# An antibody Fv against MoaD

The target is molybdopterin synthase subunit MoaD from Rhodospirillales: MARVSFTSHLRKVAPTEAVHIAAGNLGNALEPVFARYPKLRGYVVDEQNRLRKHVVIFLNGERLAAADWPSHLVDEDDEIHVLQALSGG

The starting Fv, numbered sequentially along each chain: VH: EVKLEESGGGLVQPGGSMKLSCATSGFKMKNQAMDWVRQSPEKGLEWVAEIGPKKSGGATYYAESVKGRFTISRDDSKRRVYLQMNTLRAEDTGIYYCTGHFMYFGFLNYWGQGTLVTVSA VL: DVVMTQTPLSLPVSLGNQASISCRSSQSLLHSHNENYFHWYLQKPGQSPKLLIYKVSIPFSGVPDRFSGSGSGTDFTLKISRVEAEDLGVYFCSQELNNRRTFGSGTKLEIK

Backbone model:
């Protein structure tokens, strides 16, 4: 399983702790999380499933290009961080 | 799950040598900088050494108090980090933790349980 | 090396009350674009340190809302709005300027 963490600025709509996700395409791997946390999807992606401008995804400490996010492959033990609106920290 | 296990600590005389080992599992160690941090009642937490990911050049950094005496190394294929400690002093006594960080975030994410090193005559 | 000075060294507090811990650095930790690489760790009795707050104010995953961090440059504060028994332990601040990490001496939170 890989692990995904969301910033505490999303605490109203996202898991407060890291959650496990399956290996495979990141978009597919996040679908169970979006299903469980229905408002989270709108904070992370737009209606065309593109990352919102203020959202950044890191995979193992490296920023993913926004265009690659849904199809990028996630391996076993990968660590993913989803960040929102970093003004002030 | 994520696991870091330090070993190789024990009692050693001043001037002696010791090599610590850290076995890791449950995360991709090759993508992280790896660190040693020690703890004593007198000085609290002290960062000791860092070794960067091989992909980023594998640069090493040391606290001034151990520079020239300690050598950090890594073997990503075996998922191990090492700390070779030479010319040990009483001030090196403490619990040695294996830990690590992603360069962008900087914080020390996963910590082992530590191995005790005692430098005493 | 950057010296991190924590006050107080010991902090007795009643359950439900606020606690506040100060950390000062001997030089500014402010990088370009207002980022400070400054973090708080909690070490509970018998455990290894664990990340609590990173980059001054961002609570790590699983950290309750009662924890908040603030500050910039040389002065940083950790606040616990309503102390609970599980908050007992030693709090450390840290910085990593110029590839060299240093920690504060620790603040021991004691429940009255």
């Amino acid at each position: 399983m890989a692990r995904v963490s969301f910033t505490s600025h999303l605490r109203k709509v996202a898991p407060t702790e890291a959650v496990h996700i399956a290996a495979g395409n990141l978009g597919n791997a996040l679908e169970p999380v979006f299903a469980r946390y229905p408002k989270l999807r709108g904070y992370v992606v737009d209606e065309q499933n593109r990352l919102r401008k203020h959202v950044v995804i890191f995979l193992n400490g490296e920023r993913l290009a926004a265009a690659d996010w849904p199809s990028h492959l996630v391996d076993e033990d990968d660590e993913i961080h989803v960040l929102q609106a970093l003004s002030g920290g | 799950e994520v696991k870091l296990e330090e070993s190789g600590g024990g009692l050693v005389q001043p001037g002696g040598s010791m090599k610590l080992s850290c076995a890791t599992s449950g995360f991709k160690m090759k993508n992280q900088a790896m660190d040693w941090v020690r703890q004593s009642p007198e000085k609290g937490l002290e960062w000791v050494a860092e070794i960067g990911p091989k992909k980023s050049g594998g640069a090493t950094y040391y606290a001034e108090s151990v520079k020239g005496r300690f050598t950090i190394s890594r073997d990503d294929s075996k998922r191990r980090v090492y700390l070779q400690m030479n010319t040990l002093r009483a001030e090196d006594t403490g619990i040695y933790y294996c830990t690590g960080h992603f360069m962008y975030f900087g914080f020390l994410n996963y910590w082992g349980q530590g191995t005790l090193v005692t430098v005493s005559a | 090396d950057v010296v991190m000075t924590q006050t107080p060294l010991s902090l007795p507090v009643s359950l439900g009350n606020q606690a506040s811990i100060s950390c000062r650095s001997s030089q500014s930790l402010l990088h370009s674009h207002n980022e400070n690489y400054f973090h708080w760790y909690l070490q509970k009795p018998g455990q290894s340190p664990k990340l609590l707050i990173y980059k001054v104010s961002i609570p790590f995953s699983g950290v309750p809302d009662r924890f908040s961090g603030s500050g910039s440059g040389t002065d940083f504060t950790l606040k616990i709005s309503r102390v609970e028994a599980e908050d007992l332990g030693v709090y450390f601040c840290s910085q990593e300027l110029n590839n060299r990490r240093t920690f504060g001496s620790g603040t021991k939170l004691e429940i009255k």

All structures and binding effects here are computed predictions, with no experimental measurements behind them.

## The loops facing Arg3 and Phe58

Problem, trial 1: Heavy Phe27 grazes the target's Arg3, Asp77 and Glu79. Light Ser61 hydrogen-bonds to the target's Thr16 and Ala18 backbone and rests on Glu17. What do heavy F27L and light S61Q do?

Solution: The calculation disfavors the pair. No reliable pose emerges, so neither swap can be singled out.

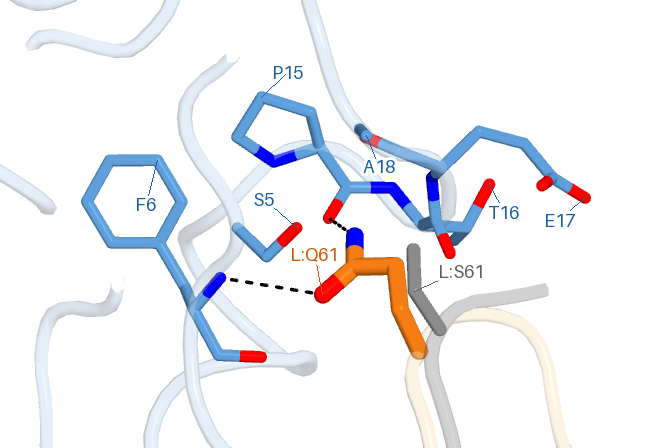
Light S61Q near target Thr16, Glu17 and Ala18, with the old side chain gray, the new one orange and the target blue. The close-ups each come from a single predicted structure, whose polar contacts are dashed; the description keeps to bonds found in a majority of the models.

Problem, trial 2: Heavy Tyr104 lies against the target's Phe58. What happens when Y104F removes its hydroxyl?

Solution: The calculation is indifferent, and the starting design remains the running best. Phenylalanine keeps the contact, suggesting that the hydroxyl adds little.

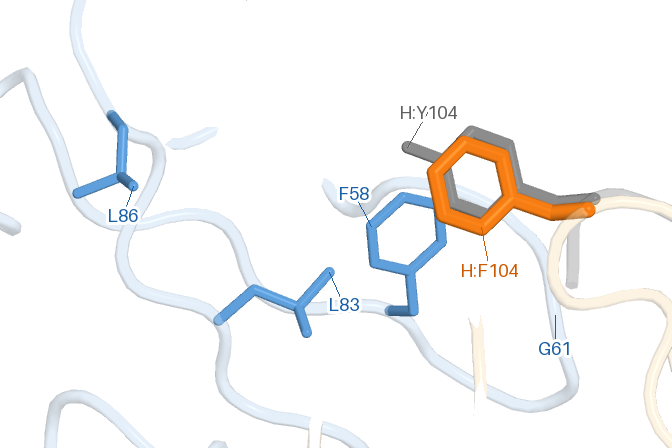
Heavy Y104F near target Phe58 and Leu83.

Problem, trial 3: The backbone of heavy Gly26 hydrogen-bonds to the target's Arg3, while light Tyr54 brushes Thr7. How do heavy G26P and light Y54P fare?

Solution: They are expected to hurt, and the pose becomes uncertain. Proline restricts the backbone and lacks an amide hydrogen, so either swap could distort the binder.

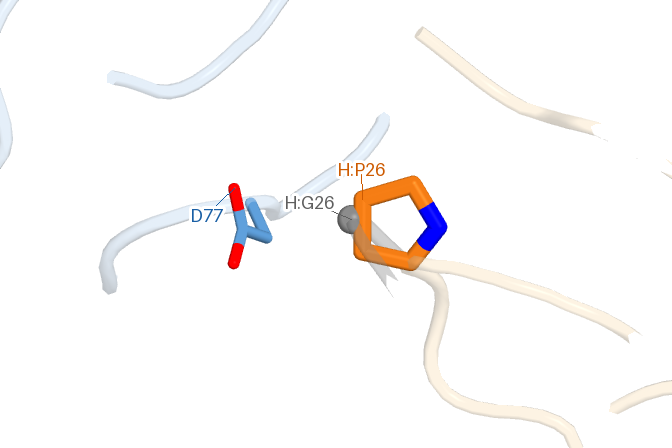
Heavy G26P near target Asp77.

Problem, trial 4: Heavy Phe27 skims the target's Arg3, Asp77 and Glu79, and heavy Tyr104 meets Phe58. What about F27A with Y104F?

Solution: This is computed to be unfavorable, with no dependable pose. Since Y104F alone is neutral, suspicion falls on losing the Phe27 ring, which may support its own loop.

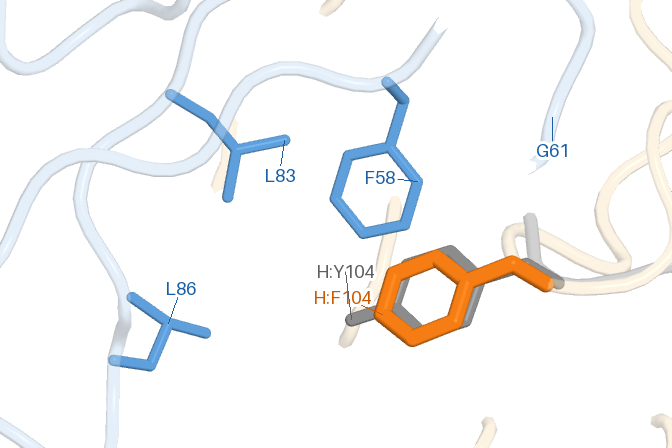
Heavy Y104F beside target Phe58 and Leu83.

## CDR-H3 and the neighboring loops

Problem, trial 5: Heavy Phe102 sits against the target's Asn60, Gly61 and Glu79. What does adding a hydroxyl through F102Y do?

Solution: It is predicted to stabilize the complex greatly, giving a new running best. Tyr102 keeps all three contacts and hydrogen-bonds to Glu79. The likely advantage is a donor that reaches the carboxylate without sacrificing ring packing, though smaller contacts also shift elsewhere.

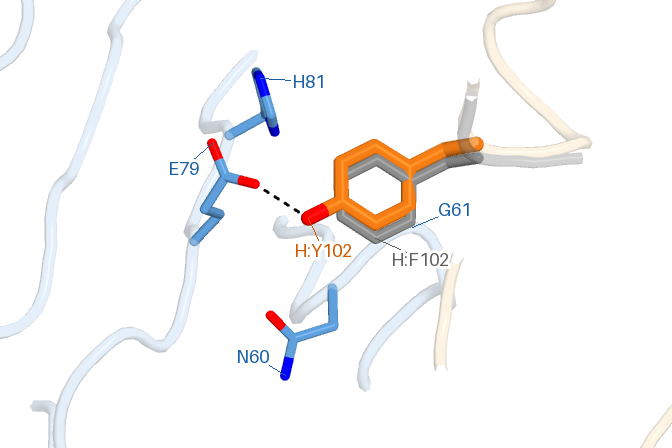
Heavy F102Y among target Asn60, Gly61 and Glu79.

Problem, trial 6: Heavy Tyr102 now bonds to the target's Glu79, whereas light Glu96 has no lasting target contact. What follows from heavy Y102L and light E96S?

Solution: The calculation strongly disfavors them and finds no convincing pose. Leucine lacks both ring and hydroxyl, a plausible cost, but E96S may contribute.

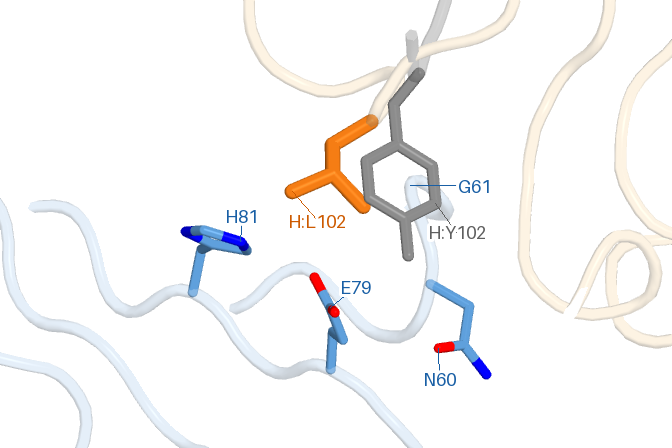
Heavy Y102L among target Asn60, Gly61 and Glu79.

Problem, trial 7: Heavy Asn31 rests on the target's Asn60, light Ile58 grazes Ser8, and light Pro59 touches Arg11. How do heavy N31H, light I58E and light P59L fare together?

Solution: They are expected to help, and all three enter the running best. His31 and Leu59 keep their predecessors' partners, while Glu58 packs against and hydrogen-bonds to the target's His9. A carboxylate plausibly suits this polar loop, but the credit cannot be divided.

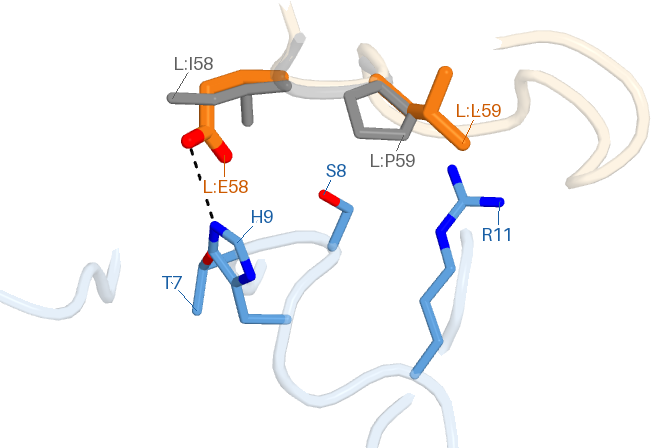
Light I58E and P59L beside target Ser8, His9 and Arg11.

Problem, trial 8: Heavy Phe105 nestles against the target's Phe58, His81 and Leu83. What does F105Y do here?

Solution: It is predicted to destabilize the complex. Tyr105 gains a hydrogen bond to His81 but loses Phe58. Accommodating the hydroxyl probably pulls the ring away from a useful hydrophobic partner.

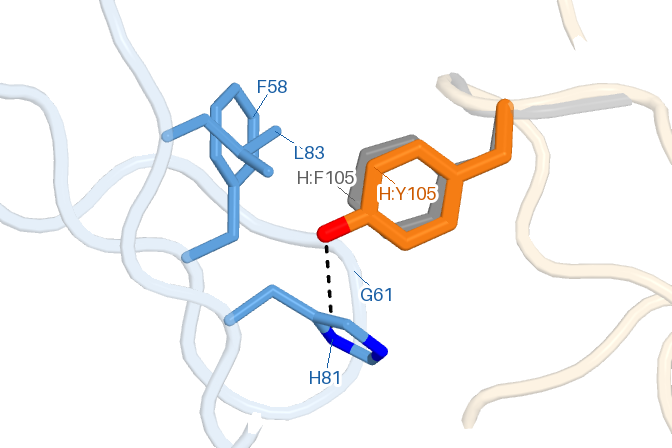
Heavy F105Y among target Phe58, His81 and Leu83.

## The heavy chain around Arg3 and Glu79

Problem, trial 9: Heavy Gly26 meets the target's Arg3 through its backbone. What is the effect of G26S?

Solution: Even this small swap is computed to be highly unfavorable. The Arg3 bond disappears, as does the salt bridge from heavy Lys28 to the target's Asp75. The loop may need a backbone shape that glycine adopts most easily.

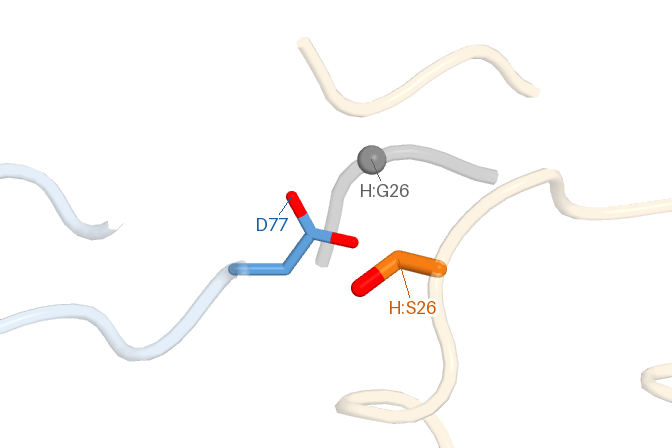
Heavy G26S near target Asp77.

Problem, trial 10: Heavy Phe105 covers the target's Phe58, His81 and Leu83, and heavy Tyr110 packs against and hydrogen-bonds to Glu79. What do F105L and Y110G do?

Solution: They are expected to hurt badly, and no trustworthy pose remains. Removing two aromatic rings probably strips away too much packing surface.

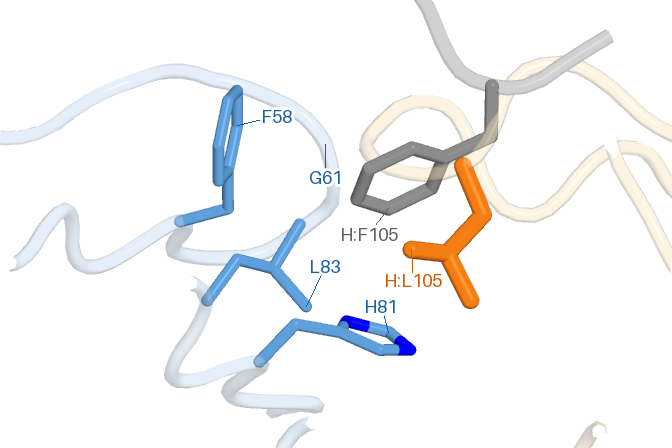
Heavy F105L, overlaid on the earlier pose, near target Phe58, His81 and Leu83.

Problem, trial 11: Heavy Phe27 skims the target's Arg3, Asp77 and Glu79, heavy His31 touches Asn60, and heavy Tyr102 spans Asn60, Gly61 and Glu79. How do F27Y, H31N and Y102S fare?

Solution: The set is strongly disfavored by the calculation. Tyr27 and Asn31 retain the old contacts, but Ser102 merely brushes Gly61. Its hydroxyl apparently cannot reach Glu79, a likely but unisolated cause.

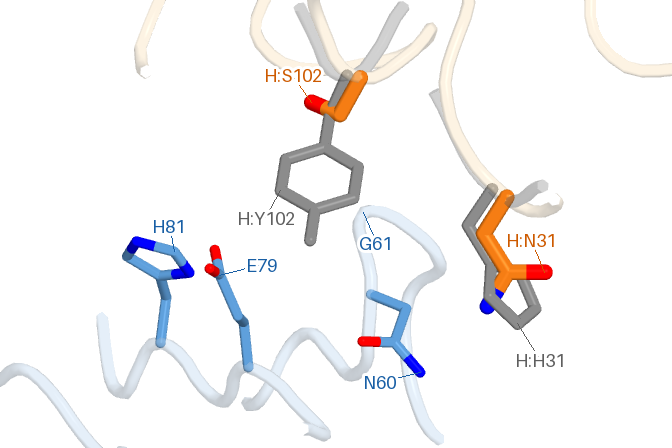
Heavy Y102S and H31N near target Asn60, Gly61 and Glu79.

Problem, trial 12: Heavy Gly26, Tyr104 and Tyr110 engage the target's Arg3, Phe58 and Glu79, respectively. What happens with the charged swaps G26K, Y104R and Y110E?

Solution: The prediction is a large destabilization. Arg104 stays on Phe58 and Glu110 forms a salt bridge with Arg3, but position 26 loses Arg3 and position 110 loses Glu79. The new bridge seemingly cannot repay those losses.

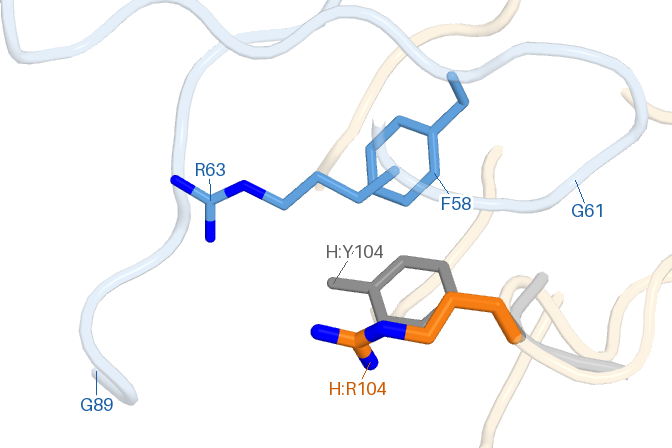
Heavy Y104R near target Phe58 and Arg63.

Problem, trial 13: Heavy Lys28 forms salt bridges with the target's Asp75 and Asp78, heavy His31 meets Asn60, and heavy Tyr102 bonds to Glu79. What about K28P, H31Q and Y102M?

Solution: These are computed to be very unfavorable. Gln31 hydrogen-bonds to Asn60, and Pro28 and Met102 find packing partners, but both bridges and the Glu79 bond vanish. Packing probably substitutes poorly for polar partners on this acidic surface.

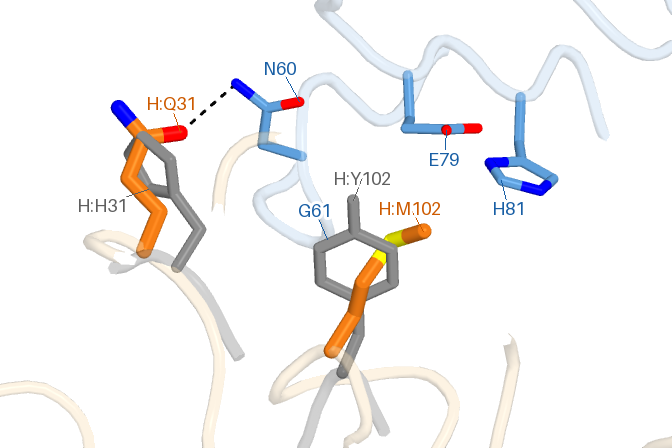
Heavy Y102M and H31Q near target Asn60, Glu79 and His81.

## CDR-L2 and the heavy-chain contacts

Problem, trial 14: The backbone of light Phe60 bonds to the target's Arg11, and light Ser61 bonds to the Thr16 and Ala18 backbone. What do F60D and S61A do?

Solution: The calculation favors them, and both join the running best. Asp60 keeps the backbone bond, Ala61 packs against Glu17 and Ala18, and light Glu58 shifts from the target's His9 to Thr7 and Ser8. Negative charge near Arg11 may help, although Asp60 shows no salt bridge.

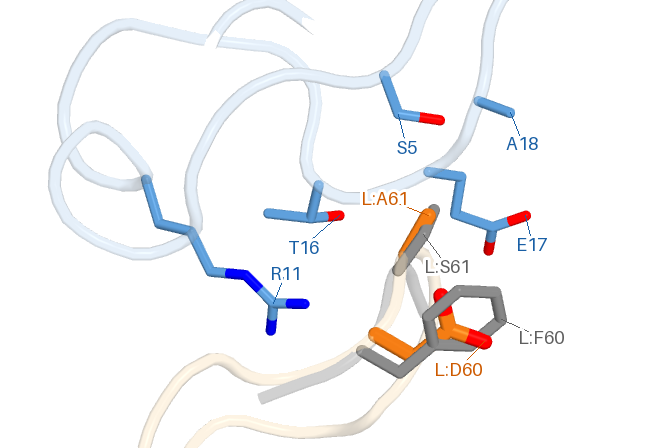
Light S61A and F60D near target Arg11, Glu17 and Ala18.

Problem, trial 15: Heavy Gln32 and Asn109 graze the target's Glu79, while light Glu35 makes no steady contact. How do heavy Q32Y, heavy N109R and light E35N fare?

Solution: They are expected to hurt considerably. Arg109 gains a hydrogen bond to the target's His81, and the other two positions change little. The contacts do not explain the decline.

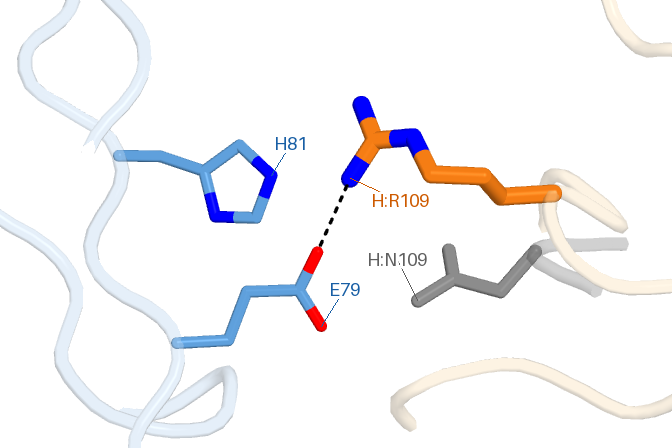
Heavy N109R near target Glu79 and His81.

Problem, trial 16: Heavy Met103 has no regular target partner, and light Ala61 rests on the target's Glu17 and Ala18. What follows from heavy M103P and light A61S?

Solution: The predicted stability is about unchanged, and neither swap is kept. Pro103 also stays clear of the target, while Ser61 touches Glu17 and bonds to Ser5. Either small residue seems acceptable at light position 61.

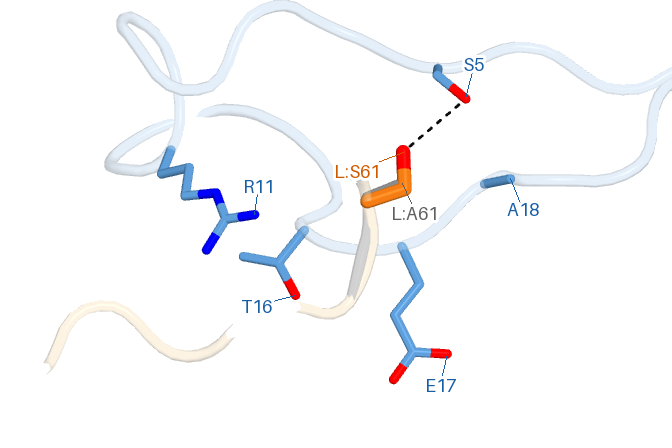
Light A61S near target Ser5, Glu17 and Ala18.

Problem, trial 17: Heavy Tyr102 contacts the target's Asn60, Gly61 and Glu79, light Ala61 meets Glu17 and Ala18, and light Asn99 has no steady partner. What do heavy Y102L, light A61S and light N99H do?

Solution: They are predicted to destabilize the complex. Ser61 again bonds to Ser5 and His99 finds no partner, while Leu102 keeps Asn60 and Gly61 but loses Glu79. That loss is the likeliest cause.

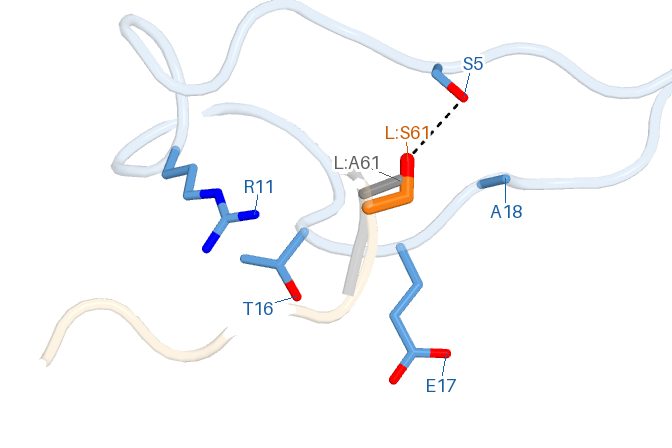
Light A61S beside target Ser5, Glu17 and Ala18.

Problem, trial 18: Heavy Gly26 and Tyr110 hydrogen-bond to the target's Arg3 and Glu79, respectively. What about G26D with Y110L?

Solution: The pair is computed to be unfavorable. Asp26 only brushes the like-charged Asp77, and Leu110 loses steady contact. Either missing bond could account for the result.

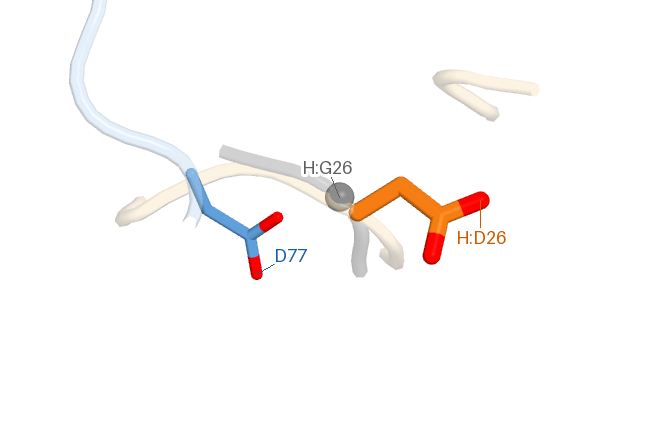
Heavy G26D near target Asp77.

## What MoaD wants from a binder

The overall best comes from trial 14 and is strongly favored over the start by the calculation, with a confidently modelled interface. It carries heavy N31H and F102Y with light I58E, P59L, F60D and S61A.

Its sequence is: VH: EVKLEESGGGLVQPGGSMKLSCATSGFKMKHQAMDWVRQSPEKGLEWVAEIGPKKSGGATYYAESVKGRFTISRDDSKRRVYLQMNTLRAEDTGIYYCTGHYMYFGFLNYWGQGTLVTVSA VL: DVVMTQTPLSLPVSLGNQASISCRSSQSLLHSHNENYFHWYLQKPGQSPKLLIYKVSELDAGVPDRFSGSGSGTDFTLKISRVEAEDLGVYFCSQELNNRRTFGSGTKLEIK

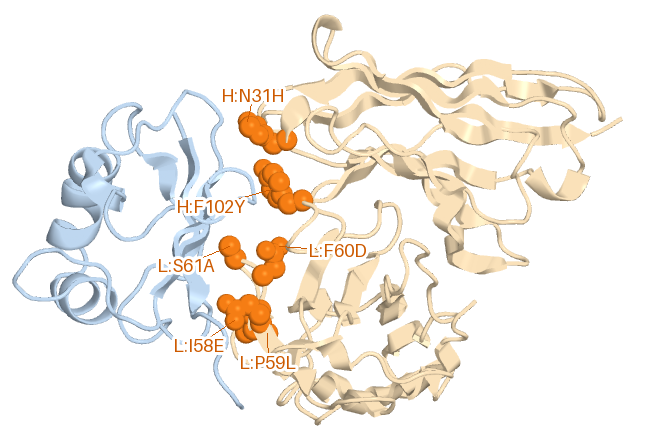
The final complex, with the target pale blue, the binder pale orange and the changed side chains as orange spheres.

On the heavy chain, the predictions favor tyrosines at 102 and 110 to pack against and hydrogen-bond to the target's Glu79, with the clearest evidence at 102. They favor Phe105 on the target's Phe58, His81 and Leu83, and either tyrosine or phenylalanine at 104. Heavy Gly26 preserves the backbone bond to Arg3, Phe27 may support that loop, and Lys28 supplies positive charge for Asp75 and Asp78.

On the light chain, the favored combination places Glu58 by the target's Thr7 and Ser8, Leu59, Asp60 and the original Asp65 around Arg11, and a small residue at 61 beside Glu17. The individual contributions remain unresolved.

The predictions argue against replacing heavy Gly26, shrinking the contacting aromatic side chains, or giving up established packing for one new polar bond.